Designing a minibinder for a low molecular weight protein-tyrosine-phosphatase

The target is a Bacillota low molecular weight protein-tyrosine-phosphatase, an enzyme that removes phosphate from tyrosine.

Target sequence: MNVLFVCTGNTCRSPMAQYFFNKIVEEKGLPHEALSVGLFAFDGDPASENAVIAMQEEGIDLSPHKATRIFAEITQQADLILTMGKGHKEALLQLYPELENKVYTLKEYVGEEGDVADPFGGDIEVYRQTAQELKELIQKLIARLEKEGAENGEDSHRG

Its site combines loops, carrying Thr8, Leu39, Phe40, Phe42, Asp45, Arg69, Asp118 and Phe120, with helical residues including Arg13, Gly87, His88, Ala91, Gln94 and Leu95. The 65-residue binder meets it with three helices.

Starting binder: QQREIFSSMSDEAQIEVVIIFFQYEKEDEKREKKKHHHHHHHHESEEELFEELFMRALLEYFRRQ

The two are predicted to dock like this:
Amino acid sequence: MNVLFVCTGNTCRSPMAQYFFNKIVEEKGLPHEALSVGLFAFDGDPASENAVIAMQEEGIDLSPHKATRIFAEITQQADLILTMGKGHKEALLQLYPELENKVYTLKEYVGEEGDVADPFGGDIEVYRQTAQELKELIQKLIARLEKEGAENGEDSHRG
Amino acid sequence: QQREIFSSMSDEAQIEVVIIFFQYEKEDEKREKKKHHHHHHHHESEEELFEELFMRALLEYFRRQ
């Protein structure tokens, strides 16, 4: 399954989600992969310094990340599109209304209310809290994907 | 510059600018289709177009305030 995480700038929230997701699915040998984009990213921007620091404390090197602005082909390749907030979901569906059946907020997809707040303007502690929130949400997401695979009688296969 | 202004805005304000930008992108696509009928040879780069539409969207957002 191809998952696409979406925020505005693709320098904090969505790349954190992508890197947590890809690390956990690799560790579990699950047949999933994540990418991330921003609705208004400046292509090639690095992840924010505080995001890199917060993720390094989780044992994940975010420093190779380069921001990517959303484009049609990447949305078509995704099986599931998960936005950081309701505003992102609404804006994305105004751009690509045909995606309605595969776009959710990350929180709503795992049965939670609210949005993943933008840490911009905060200190390192705000970024640590964002990283921890995303880690927990991604764990719930992957648990859901595992449950749905088991209910369908699908076997995990090591590639 | 406009990147610094945009980056300092709230998440909600940024989303409004993004929606305006998408509207201007659609308008520009219609304009380019008309130009294709009239054989224009000079095209803005994608970066120049992005910066133009970004500036317009940001100005429109602040005009609405």

Every structure and binding outcome here is computed, and none is measured. Each variant mutates the reference, the best binder so far, and its mutations carry forward only if it becomes the new reference.

Would Arg3Val with Phe54Trp disrupt binding?

Result: Yes, predicted binding is severely disrupted. In the reference, Arg3 in the first helix forms a salt bridge with target Asp45, and Phe54 in the third lies against target Phe40 and Phe42. Valine removes the charge and tryptophan adds bulk, but the variant cannot be placed reliably, so the cause stays open.

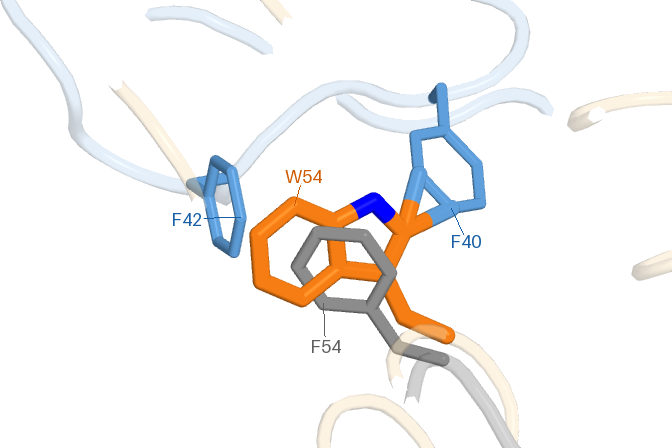
Phe54Trp beside target Phe40 and Phe42, with the old side chain gray, the new one orange and target residues blue. Each close-up shows one of several predicted models, with close polar atoms joined by dashes; the description keeps to bonds found in a majority of the models.

Which way does binding move with Ile15Lys and Ile19Val?

Result: Steeply downward in the prediction. These second-helix isoleucines cover target Gly87 and His88, and Ala91 and Gln94, respectively. No dependable binding geometry emerges. Burying a charge or shortening a hydrophobic side chain could each be costly.

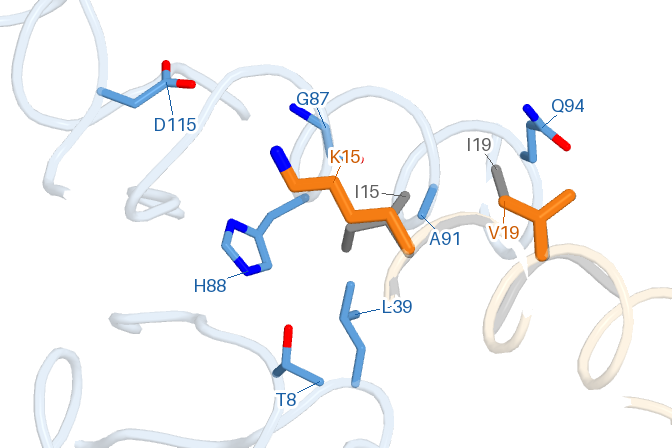
Ile15Lys and Ile19Val laid onto the earlier design's pose, near target Gly87, His88, Ala91 and Gln94.

Would the Phe6Leu and Ile19Thr variant outcompete the reference?

Result: No, it is expected to lose badly. Phe6, in the first helix, rests on target Thr8 and Phe40. Both replacements offer less hydrophobic surface, a possible explanation, though the variant's placement is too uncertain to show new contacts.

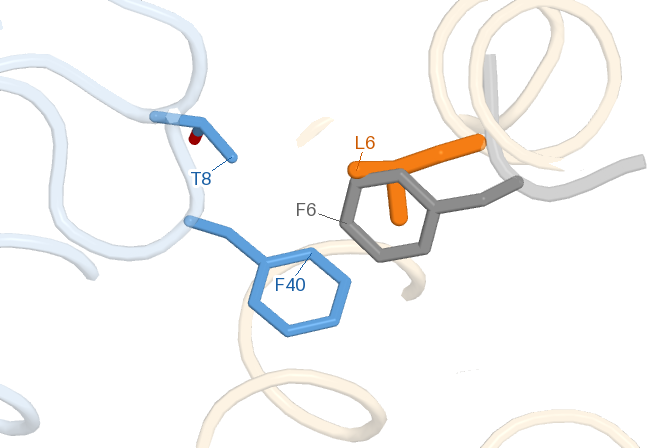
Phe6Leu beside target Thr8 and Phe40.

Do Val18Leu and Phe50Trp enhance affinity over the reference?

Result: No, predicted affinity is greatly diminished. Leu18, in the second helix, keeps target Phe40 and adds Leu39. In the third helix, Trp50 keeps target Phe40 and Arg69 but loses Phe42, as does binder Phe54. The larger ring may fit this aromatic cluster poorly.

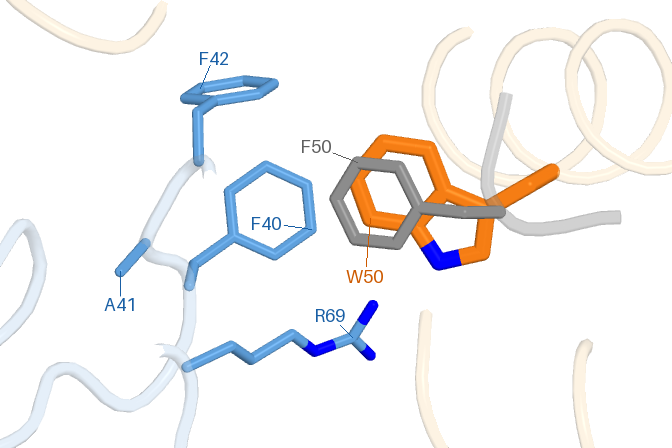
Phe50Trp among target Phe40, Ala41, Phe42 and Arg69.

Would Asp11Glu with Phe22Asn, both in the second helix, disrupt binding?

Result: No, predicted binding is enhanced, and this variant becomes the reference. Glu11 keeps the salt bridge to target Arg13 and, being longer, also reaches His88 for a hydrogen bond. Asn22 gives up packing on target Leu39 and Ala91, retains Leu95 and hydrogen-bonds to Gln94. Either new bond could contribute.

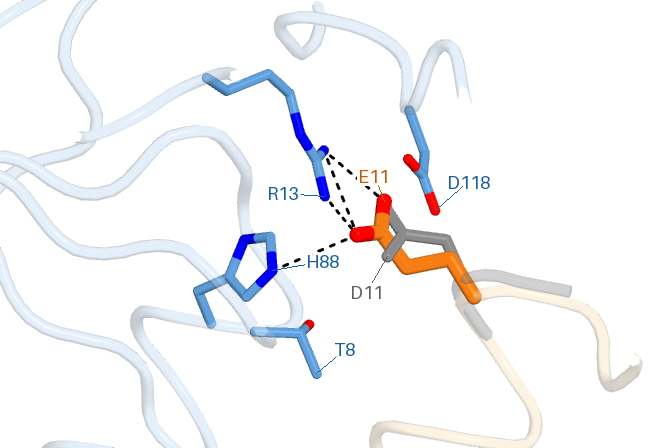
Asp11Glu among target Thr8, Arg13, His88 and Asp118.

In which direction do Ile15Phe and Glu25Asp shift binding?

Result: Downward, with a large computed loss. Phe15 still covers target Gly87 and His88, but binder Glu11 loses its bond to His88. Farther along the second helix, Glu25's salt bridge with target Arg69 disappears, perhaps because aspartate is too short.

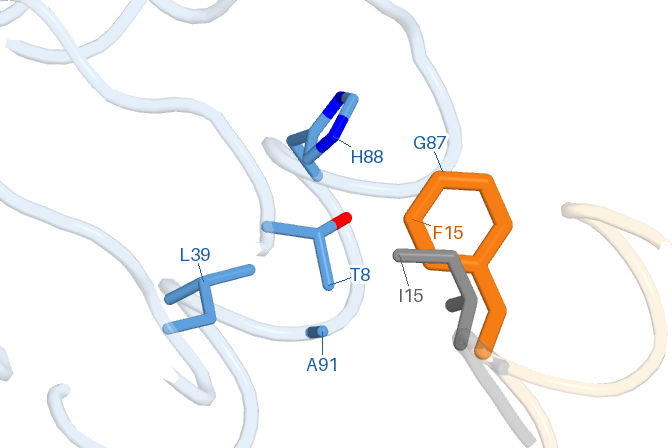
Ile15Phe near target Gly87, His88 and Ala91.

Would Asn22Ser with Glu25Gln outcompete the reference?

Result: No, the model puts it far behind. Ser22 keeps target Leu95 but loses the hydrogen bond to Gln94. Neutral Gln25 leaves target Arg69 and only grazes Leu95. Binder Glu47 pairs with Arg69 instead, apparently without making up the difference.

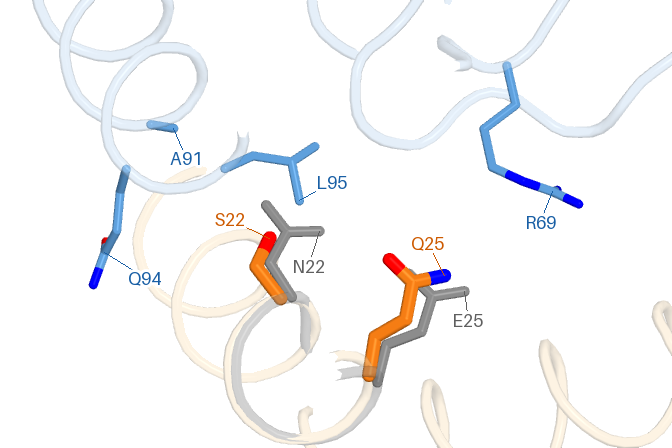
Asn22Ser and Glu25Gln near target Arg69, Gln94 and Leu95.

Does the Arg3Asn and Phe6Trp variant show enhanced affinity?

Result: No, modelled affinity falls sharply. Short, neutral Asn3 loses both the salt bridge to target Asp45 and the packing on Phe42. Trp6 keeps target Phe40 but loses Thr8. New contacts from the second helix seem not to compensate.

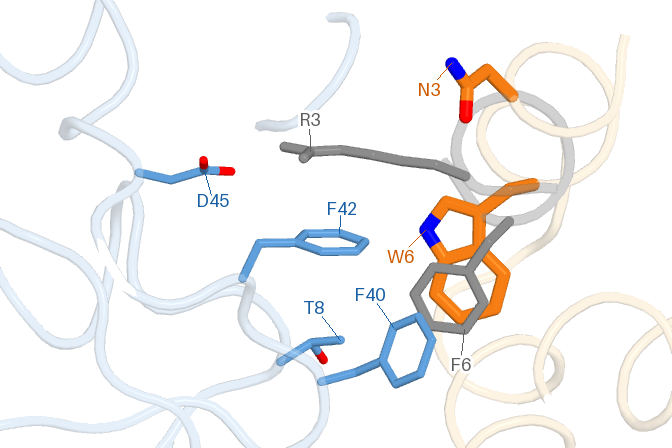
Phe6Trp and Arg3Asn near target Thr8, Phe40, Phe42 and Asp45.

Would Val18Ile with Glu51Tyr disrupt binding?

Result: No, the prediction improves, making this the new reference. Ile18 extends valine's contact with target Phe40 to Leu39. In the third helix, Glu51 had no lasting contact, whereas Tyr51 lies against target Phe42. Both add packing on a hydrophobic loop, although Leu18 also reached Leu39 in a losing variant, so that contact guarantees nothing.

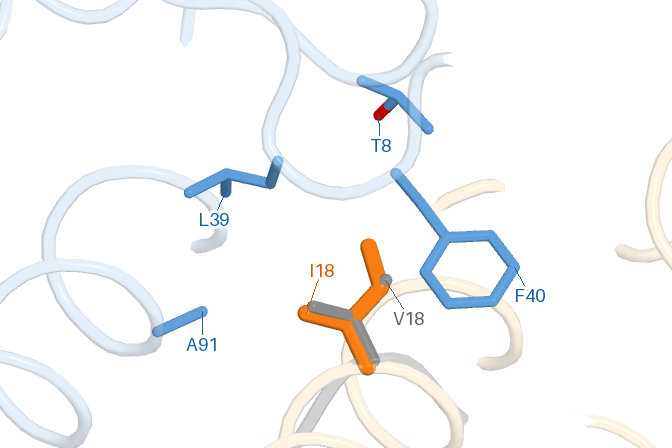
Val18Ile near target Leu39 and Phe40.

Which way does binding go with Ile19Met and Phe54Leu?

Result: Neither way in the prediction, so the reference stays. Met19 preserves packing on target Glu90, Ala91 and Gln94, and its backbone hydrogen-bonds to Gln94. Leu54 keeps target Phe40 but releases Phe42. Both remain hydrophobic, which may explain the tolerance.

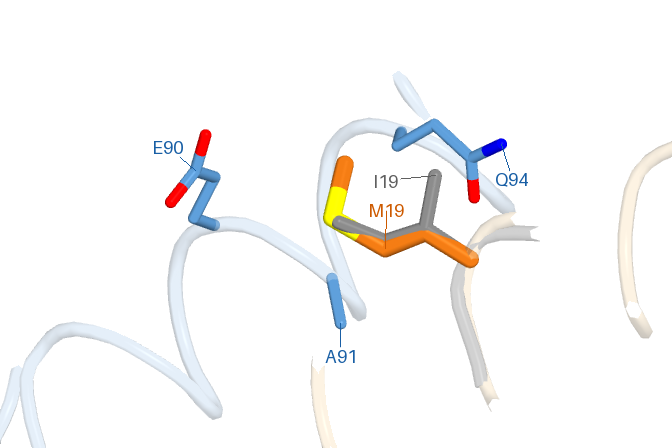
Ile19Met beside target Glu90, Ala91 and Gln94.

Would Arg3Lys with Gln23Gly outcompete the reference?

Result: Plausibly not; the models look evenly matched. Lysine, long and positive like arginine, preserves the contacts with target Phe42 and Asp45. Position 23, in the second helix, only brushes target Gln94 before and after.

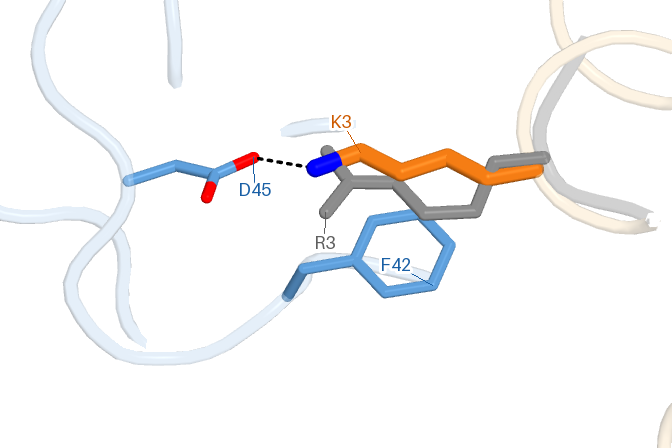
Arg3Lys beside target Phe42 and Asp45.

Do Ser7Gln and Lys26Leu raise affinity above the reference?

Result: No, predicted affinity is comparable. In the first helix, Ser7's packing on target Phe120 gives way to faint contact with Phe42 and Phe120. In the second, Leu26 still rests on target Leu95 but cannot make lysine's hydrogen bonds to the backbone of Gln94 and Leu95. Those bonds seem dispensable, or are offset by gains elsewhere.

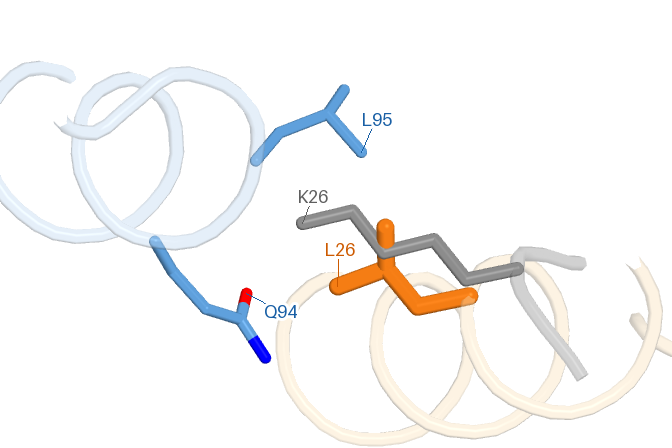
Lys26Leu beside target Gln94 and Leu95.

Would Phe6Tyr with Phe21Met disrupt binding?

Result: Yes, a severe disruption is predicted. Tyr6 and second-helix Met21 both keep target Phe40, but Tyr6 loses Thr8, as Trp6 did, and binder Phe54 slips off Phe42. Position 6 may lack room for anything beyond phenylalanine, though losing the ring at 21 could also matter.

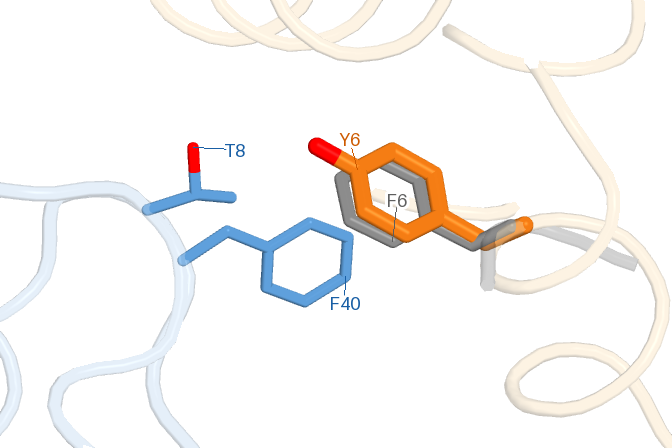
Phe6Tyr beside target Thr8 and Phe40.

Where do Glu11Asp and Ile15Leu take binding?

Result: Far downward in the model. Asp11 loses its bonds to target Arg13 and His88 while staying near the like charge of Asp118. Leu15 still covers target Gly87 and His88. Since aspartate did reach Arg13 in the starting design, length alone cannot explain the loss, and leucine's different branching may contribute.

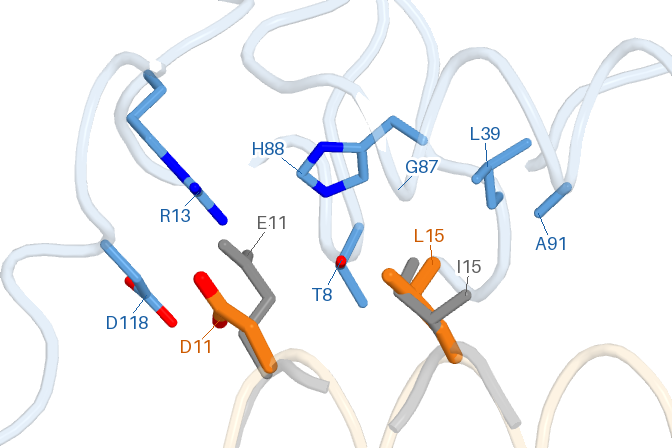
Ile15Leu and Glu11Asp near target Arg13, Gly87, His88 and Asp118.

Would Asn22Phe with Phe54Arg outcompete the reference?

Result: No, it is expected to lose. Phe22 regains target Leu39 and Ala91 but forfeits the Gln94 bond. Arg54 keeps target Phe40 and Phe42 and bonds to the backbone of Ala41, yet brings positive charge near Arg69. Binder Phe50 and Tyr51 lose their aromatic partners, suggesting a disturbed cluster.

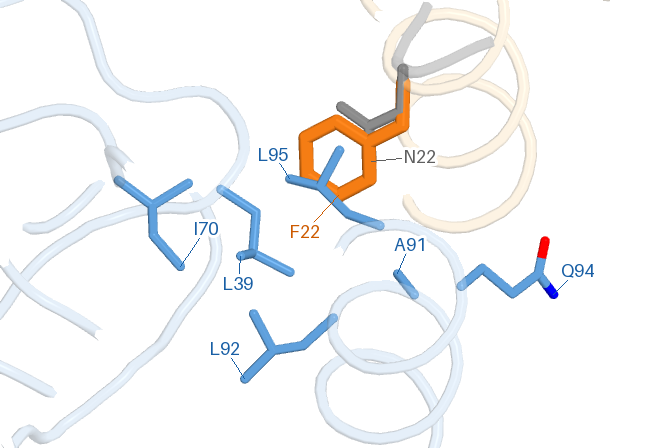
Asn22Phe near target Leu39, Ala91, Gln94 and Leu95.

Does the Ile18Glu and Phe50Ile variant show enhanced affinity?

Result: No, computed affinity drops steeply, and no trustworthy complex emerges. Glutamate puts charge where Ile18 met target Leu39 and Phe40, while isoleucine removes the ring that met target Phe40, Phe42 and Arg69. Either could be responsible.

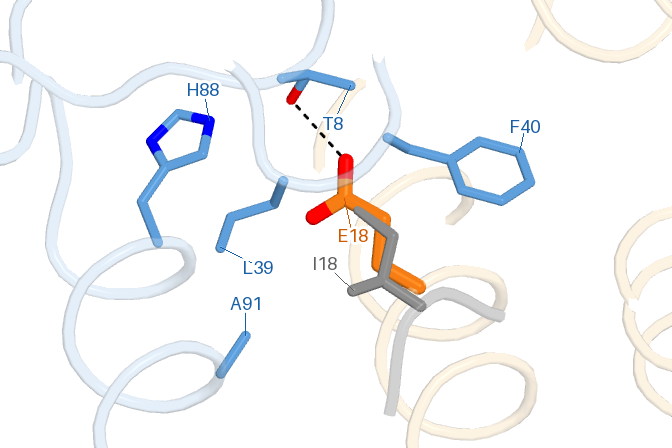
Ile18Glu near target Leu39 and Phe40.

The best design overall carries Asp11Glu, Val18Ile, Phe22Asn and Glu51Tyr. It has a confidently modelled interface and is predicted to bind better than the start.

Final binder: QQREIFSSMSEEAQIEVIIIFNQYEKEDEKREKKKHHHHHHHHESEEELFYELFMRALLEYFRRQ

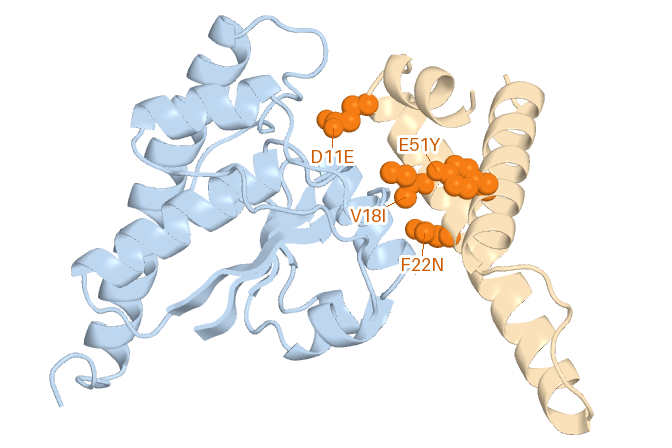
The final complex, with the target pale blue, the binder pale orange and side chains that differ from the start as orange spheres.

So what does this target want? Mutations come in pairs, so single-position lessons are inferences. The predictions favor hydrophobic cover for target Leu39, Phe40 and Phe42, supplied by binder Phe6, Ile18, Phe21, Phe50, Tyr51 and Phe54, with leucine tolerated at 54. Against the target helix, they favor isoleucine at 15 and isoleucine or methionine at 19.

Around that packing, they favor binder arginine or lysine at 3 for target Asp45, glutamate at 11 for Arg13 and His88, asparagine at 22 for Gln94, and glutamate at 25 for Arg69. Binder positions 7, 23 and 26 appear more forgiving. The predictions discourage tryptophan in the aromatic cluster, replacing Phe6 or Ile15, shrinking position 19, placing charge at 15, 18 or 54, and shortening or neutralizing the salt-bridging side chains.